Client: A leucine sits on a strand of my target, a STAS domain-containing protein, amid a hydrophobic patch.

The target is: MPSIATMAETLCALPLDGEIVLDVSALAAPDLSVVQLIHSLRSEATAQGGDVRLSAPAGEALTALLHRGGFTDAMTPDDNAFWFHGVPLQ

My starting nanobody is: EVQLVESGGGLVQPGRSLTLSCAASGFDFIKYEMGWYRQAPGKQRELVAAIGGGSIEYADSVKGRFTISRDNAKNSIYLQMNSLRPEDTALYYCAATLLGAISITYWGQGTQVTVSS

Structure prediction before any mutation:
């Protein structure tokens, strides 16, 4: 499995000015660095005029991580749409 | 800059054939799984055919009628569509997917295929 640094190099080198869909279903054990990488991709895509979306709502492991990391405490509507496709938490 | 440029769409009668082409640039073509997707009005985008390093997949609705092929020397994929039906009417998109722990897909702008009497 590639390291987070390798994933970041690959993903951040890509042009982000178009419609981009991320599939995170193959992540076995995501950690906070993965969440930060995805936030960085969202920010960079917005800066380039692009759009980044998930192919499916966050799975159980990623949802639990978002909870433990405190990301769900003040989640904006835009963040809810990104991570959970608009489905209310809990 | 990643570019995926589809061509070959048009209006055809049922039972006829079309060949779609997609020219790719801006990435290391051999590393990507390539595919054709389609979206009919009011429907979600669906996979039609995908071609990776050694495997080909088709949606059940097109098996036996559509053939995907890949030319790495020309950075291109093709979709041969035979025995077209009105239900094949859709905007057809070329897609390039980098598989990994996080997979990323780039999309083309699409080419319209209309099958009508």
């Amino acid at each position: 499995m590639p390291s987070i640094a390798t994933m970041a190099e690959t993903l951040c080198a890509l042009p982000l000015d178009g419609e981009i869909v991320l599939d995170v279903s193959a992540l076995a054990a995501p950690d906070l660095s993965v969440v930060q990488l995805i936030h960085s991709l969202r920010s960079e895509a917005t800066a380039q005029g692009g759009d980044v979306r998930l192919s499916a709502p966050a799975g159980e492991a990623l949802t639990a991580l978002l909870h433990r990391g405190g990301f769900t405490d003040a989640m904006t509507p835009d963040d809810n749409a990104f991570w959970f496709h608009g489905v209310p938490l809990q | 800059e990643v570019q995926l440029v589809e061509s070959g769409g048009g209006l055809v009668q049922p039972g006829r054939s079309l060949t779609l082409s997609c020219a790719a640039s801006g990435f290391d073509f051999i590393k990507y799984e390539m595919g054709w997707y389609r979206q009919a009005p009011g429907k979600q985008r669906e996979l039609v055919a995908a071609i990776g390093g050694g495997s080909i997949e088709y949606a059940d609705s097109v098996k036996g009628r559509f053939t995907i092929s890949r030319d790495n020397a020309k950075n291109s994929i093709y979709l041969q569509m035979n025995s077209l039906r009105p239900e094949d009417t859709a905007l057809y998109y070329c897609a390039a997917t980098l598989l990994g722990a996080i997979s990323i897909t780039y999309w083309g702008q699409g080419t319209q295929v209309t099958v009508s009497s």

Consultant: That is target Leu22, against which the binder's CDR3 loop rests Ile102 and Ile104. Every structure here is computed, and every outcome comes from comparing predicted interfaces, not from measurement. Numbering runs sequentially along each chain, and all swaps are in the binder.

Client: Take alanine 101 to leucine, threonine 105 to leucine and tyrosine 106 to phenylalanine, all in CDR3. Ala101 grazes the target, Thr105 pairs backbones with target Val21, and Tyr106 hydrogen-bonds to target Pro15. Are they worth keeping?

Consultant: No, predicted binding declines, and no reliable pose emerges. Losing the tyrosine hydroxyl may contribute.

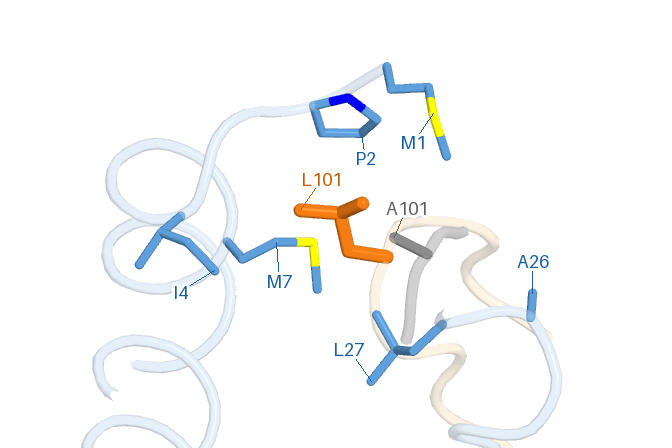
Alanine 101 to leucine, old side chain gray and new orange, with target residues including Pro2, Met7 and Leu27 in blue. Here and below, any dashes link polar atoms that lie close in one sampled model; the text goes by what most predictions agree on, which may be fewer bonds.

Client: What of lysine 31 to asparagine with isoleucine 104 to valine? Lys31, in CDR1, has no stable contact; Ile104 touches target Leu11, Leu14 and Leu22.

Consultant: Improvement, as predicted, so this candidate becomes the template for further swaps. Val104 keeps target Leu14 and Leu22, while Asn31 makes no lasting contact. The smaller valine may fit better, though either swap could be responsible.

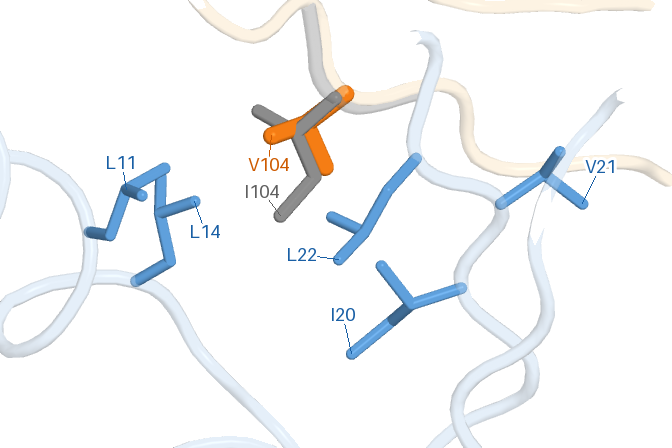
Isoleucine 104 to valine, beside target Leu11, Leu14 and Leu22.

Client: Does leucine 98 to glycine with threonine 105 to asparagine enhance binding? Leu98, in CDR3, brushes target Thr10 and Leu14; Thr105 pairs with target Val21.

Consultant: No, predicted binding falls sharply, with no dependable placement. Both replacements favor strands less, which may loosen the backbone pairing.

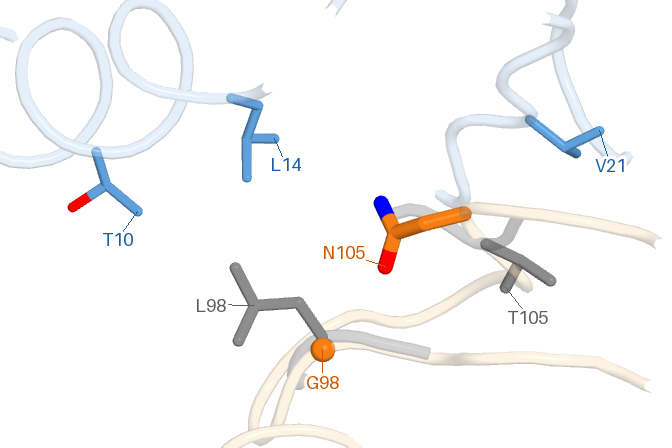
Threonine 105 to asparagine and leucine 98 to glycine, overlaid on the earlier pose by target Thr10, Leu14 and Val21.

Client: How well does it bind after alanine 101 to serine, serine 103 to threonine and valine 104 to isoleucine? Currently these meet target Pro2, the Asp23 backbone, and Leu14 and Leu22, respectively.

Consultant: Probably less well, by prediction. The pose is uncertain, so contacts cannot explain why.

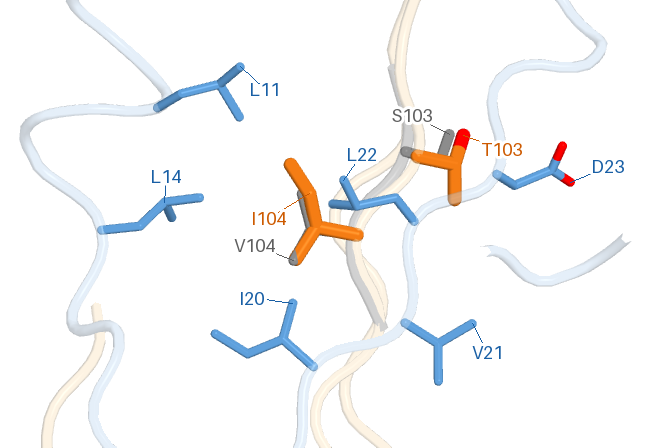
Valine 104 to isoleucine and serine 103 to threonine, near target Leu14, Leu22 and Asp23.

Client: Could tyrosine 106 to glutamine boost binding? The ring lies against target Pro15 and Ile20.

Consultant: No, it is expected to reduce binding, and the binder finds no settled position. Glutamine can hydrogen-bond but probably cannot replace the ring's broad packing surface.

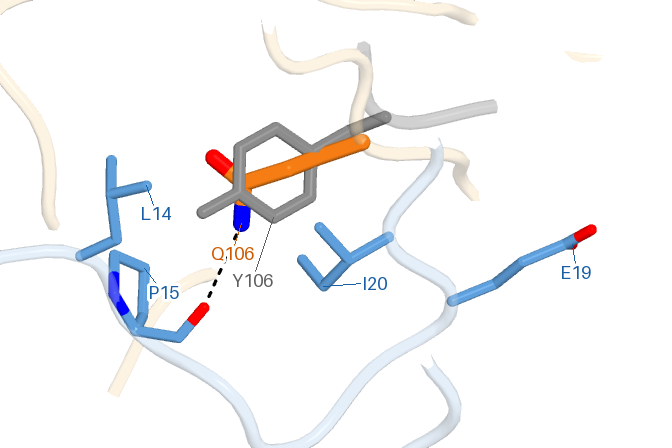
Tyrosine 106 to glutamine, beside target Pro15 and Ile20.

Client: With methionine 34 to isoleucine and valine 104 to isoleucine, does it bind more tightly than the template? Met34, in CDR1, lacks stable contacts; Val104 touches target Leu14 and Leu22.

Consultant: No, less tightly in the model. Ile104 regains target Leu11, binder Leu98 meets target Leu14, and binder Val2 hydrogen-bonds to target Asp17. These added contacts leave the decline unexplained.

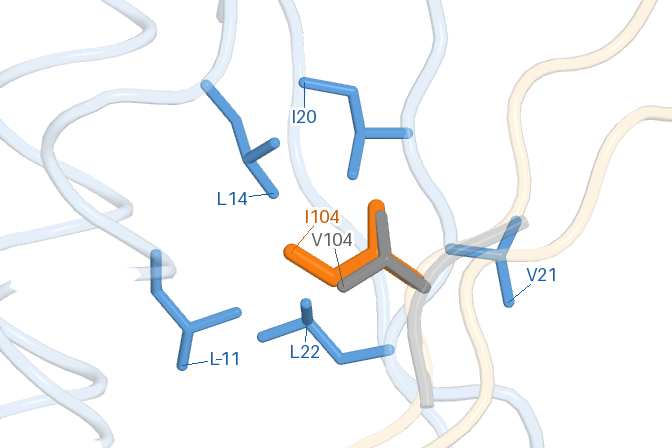
Valine 104 to isoleucine, among target Leu11, Leu14 and Leu22.

Client: Would leucine 98 to tyrosine, isoleucine 102 to leucine and valine 104 to isoleucine be worth adopting? Leu98 skims the patch, while the other two press on target Leu22.

Consultant: No, predicted binding declines steeply, without a credible pose. Extra bulk and altered branching may spoil the fit.

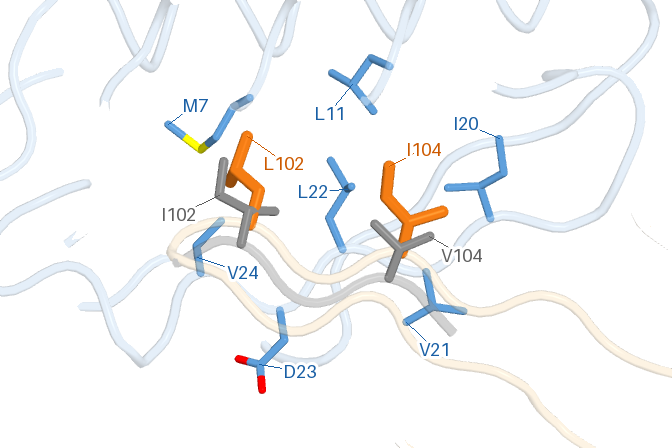
Isoleucine 102 to leucine and valine 104 to isoleucine, near target Met7, Leu11 and Leu22.

Client: Give me a verdict on threonine 105 to glutamate with tyrosine 106 to phenylalanine. The originals hydrogen-bond to the backbones of target Val21 and Pro15.

Consultant: Decline, and a large predicted one, with no clear docking. Glutamate may be repelled by target Glu19 and Asp23, and phenylalanine lacks the hydroxyl.

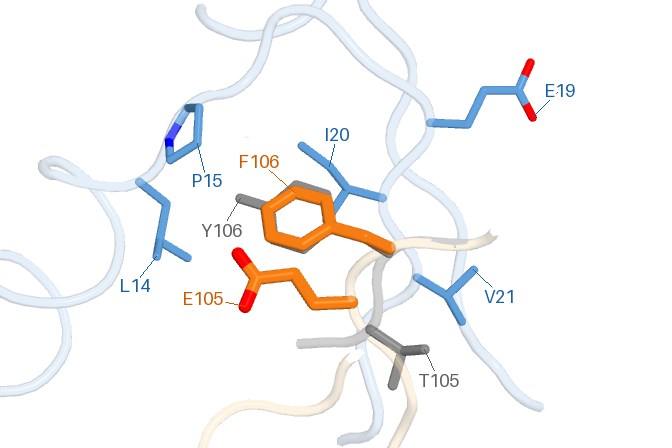
Tyrosine 106 to phenylalanine and threonine 105 to glutamate, overlaid on the earlier pose by target Pro15, Glu19 and Val21.

Client: Does combining methionine 34 to arginine, alanine 101 to proline and threonine 105 to tyrosine enhance binding? Met34 has no steady partner, Ala101 touches target Pro2, and Thr105 pairs with target Val21.

Consultant: Yes, modelled binding improves, making this the template. Pro101 and Tyr105 retain those contacts, Tyr105 adds packing against target Asp23, and Arg34 makes no stable contact. Proline may stiffen the loop and tyrosine suits strands, but neither effect is isolated.

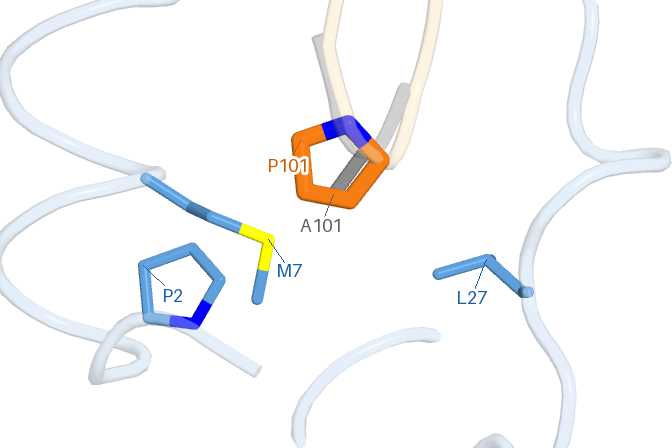
Alanine 101 to proline, near target Pro2, Met7 and Leu27.

Client: How does it fare after isoleucine 102 to leucine, serine 103 to methionine and tyrosine 105 to glycine? Ile102 contacts target Leu22, Val24 and Leu27; the others pair with the target's strand.

Consultant: It probably binds far less well, and the prediction offers no firm pose. Glycine's flexibility could undermine the pairing, among other causes.

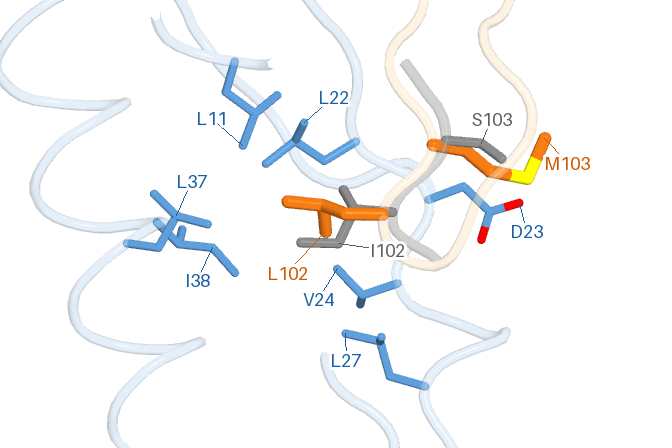
Isoleucine 102 to leucine and serine 103 to methionine, by target Leu22, Asp23 and Val24.

Client: Could proline 101 to phenylalanine with valine 104 to isoleucine strengthen binding? Pro101 touches target Pro2; Val104 touches target Leu14 and Leu22.

Consultant: No, computed binding drops greatly. Phe101 adds target Met7, Asp23 and Leu27, but binder Ile102 loses target Val24 and Leu27, and Ile104 trades target Leu22 for Ile20. The ring may crowd its neighbor out.

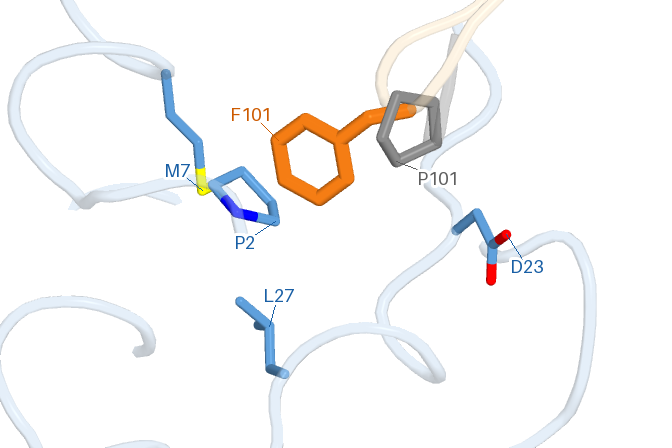
Proline 101 to phenylalanine, with the old binder overlaid on the new pose, near target Pro2, Met7, Asp23 and Leu27.

Client: Does isoleucine 102 to histidine bind more tightly than the template? Ile102 nestles among target Leu22, Val24 and Leu27.

Consultant: No, far less tightly, by prediction. The pose changes, and His102 rests against target Asp23 instead. A polar ring probably suits that hydrophobic patch poorly.

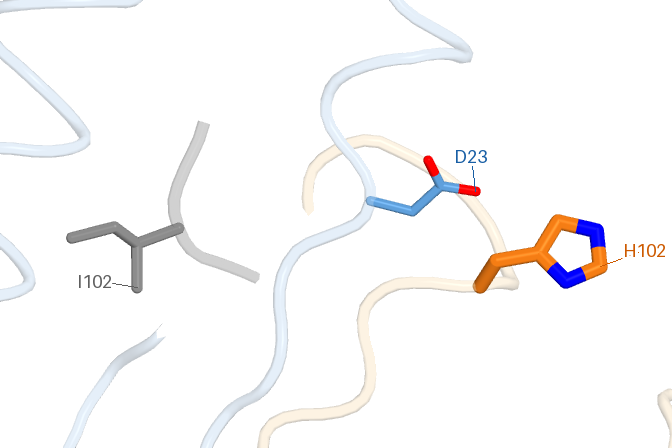
Isoleucine 102 to histidine, with the old binder overlaid on the new pose, beside target Asp23.

Client: Is tyrosine 32 to alanine worth keeping? This CDR1 residue only grazes target Leu14 and Pro15.

Consultant: No, predicted binding declines. Ala32 has no stable contact, although binder Leu98 now leans on target Leu14. The ring may have supported the interface's rim.

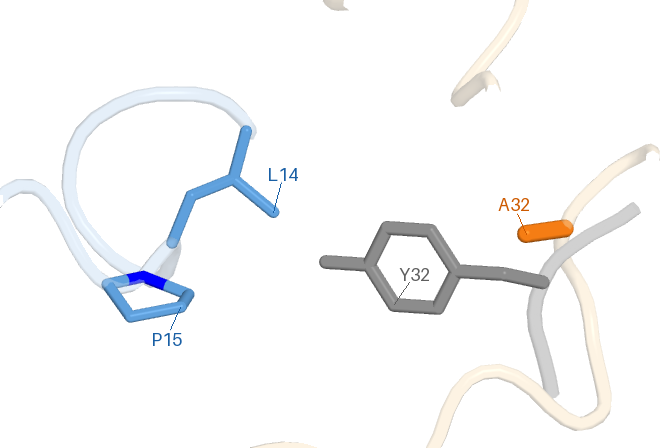
Tyrosine 32 to alanine, near target Leu14 and Pro15.

Client: A verdict on proline 101 to glycine, isoleucine 102 to arginine and tyrosine 106 to methionine? They cover target Pro2, the Leu22 patch and Pro15, respectively.

Consultant: Decline, predicted to be severe, with no trustworthy pose. Plausible causes are a looser loop, a charge in the hydrophobic patch and a missing ring.

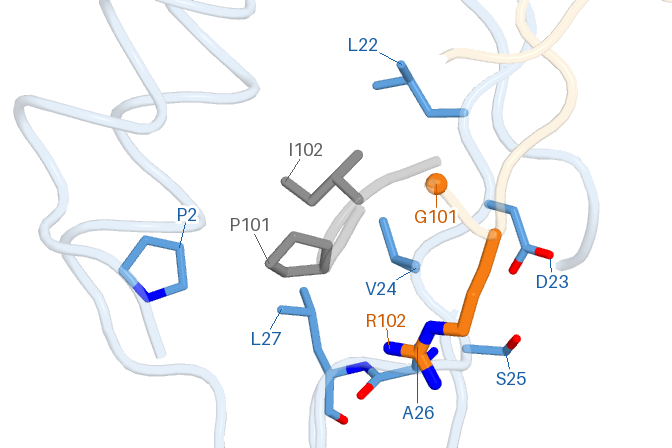
Isoleucine 102 to arginine and proline 101 to glycine, overlaid on the earlier pose by target Pro2, Leu22 and Leu27.

Client: Does leucine 98 to isoleucine enhance binding? Leu98 lightly contacts target Thr10 and Leu14.

Consultant: Yes, predicted binding improves, and this candidate becomes the template. Ile98 only brushes target Thr10. Binder Ile102 now also reaches target Met7 and Ile38, while Tyr105 leaves target Asp23. Branching nearer the backbone may help indirectly by steadying CDR3.

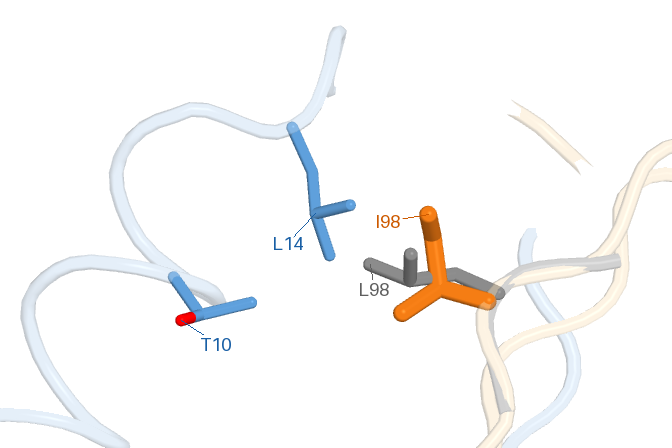
Leucine 98 to isoleucine, near target Thr10 and Leu14.

Client: How well does it bind after tyrosine 32 to phenylalanine, isoleucine 102 to tryptophan and tyrosine 105 to aspartate? Tyr32 skims target Pro15, Ile102 fills the patch, and Tyr105 pairs with target Val21.

Consultant: Much less well, the model suggests, with placement unresolved. Tryptophan may be too large, and aspartate is a poor partner for an acidic strand.

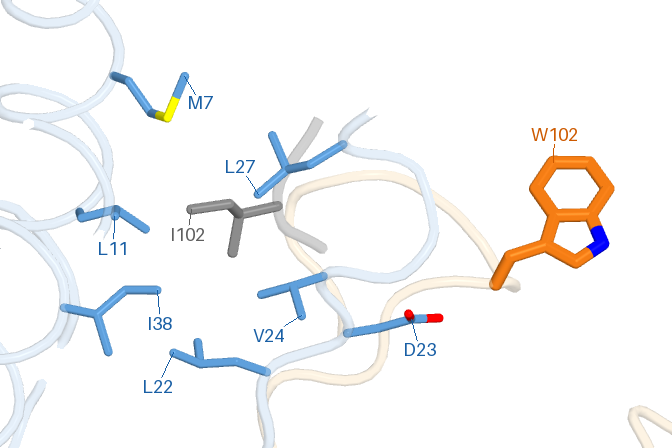
Isoleucine 102 to tryptophan, overlaid on the earlier pose by target Met7, Leu22 and Ile38.

Client: Could proline 101 to serine, valine 104 to isoleucine and tyrosine 105 to threonine boost binding? Their target partners include Pro2, Leu22 and Val21, respectively.

Consultant: No, a large loss is predicted, with no convincing pose. These swaps remove residues that accompanied earlier gains, though their effects cannot be separated.

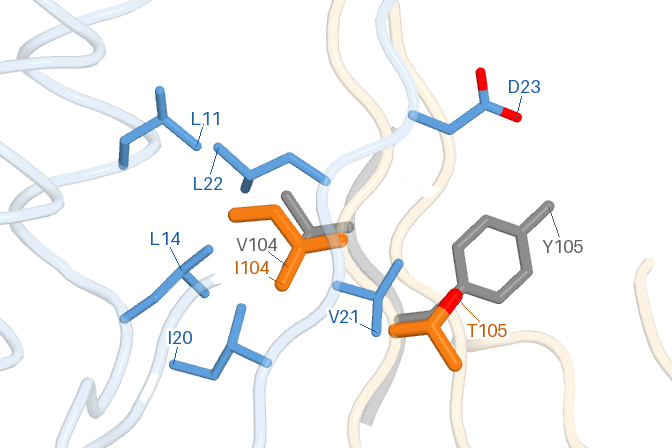
Valine 104 to isoleucine and tyrosine 105 to threonine, by target Leu14, Val21 and Leu22.

Client: Which design comes out best?

Consultant: The one carrying Asn31, Arg34, Ile98, Pro101, Val104 and Tyr105. It is predicted to bind far better than the start, with moderate confidence in its interface.

Its sequence is: EVQLVESGGGLVQPGRSLTLSCAASGFDFINYERGWYRQAPGKQRELVAAIGGGSIEYADSVKGRFTISRDNAKNSIYLQMNSLRPEDTALYYCAATILGPISVYYWGQGTQVTVSS

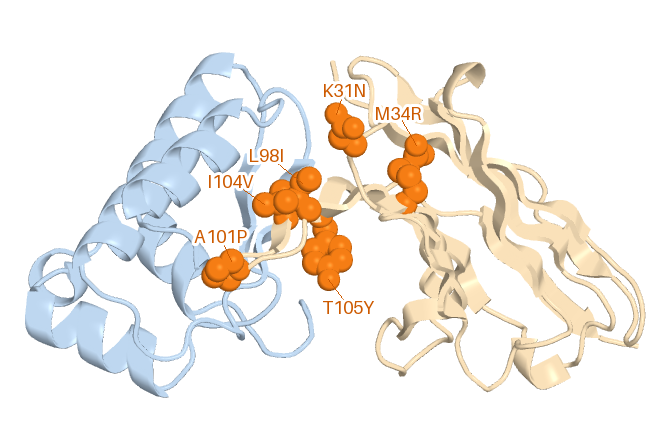
The final complex, target pale blue and binder pale orange, with side chains changed from the start as orange spheres.

Client: What does this target want from a binder?

Consultant: The predictions favor a CDR3 whose Ser103 and Tyr105 pair backbones with target Asp23 and Val21. Alongside them, Ile102 supplies a branched hydrophobic anchor among target Met7, Leu22, Val24, Leu27 and Ile38, and compact Val104 covers target Leu14 and Leu22. Binder Tyr106 offers target Pro15 a ring and a hydrogen bond. At the rim, single swaps support binder Ile98 and Tyr32; evidence for Pro101, Val104 and Tyr105 comes only from combinations.

The predictions disfavor histidine at binder position 102 and losing the rings at 32 or 106. Combined swaps also caution against charge or bulk at 102, larger side chains at 104, large ones at 101, and glycine or acids at 105.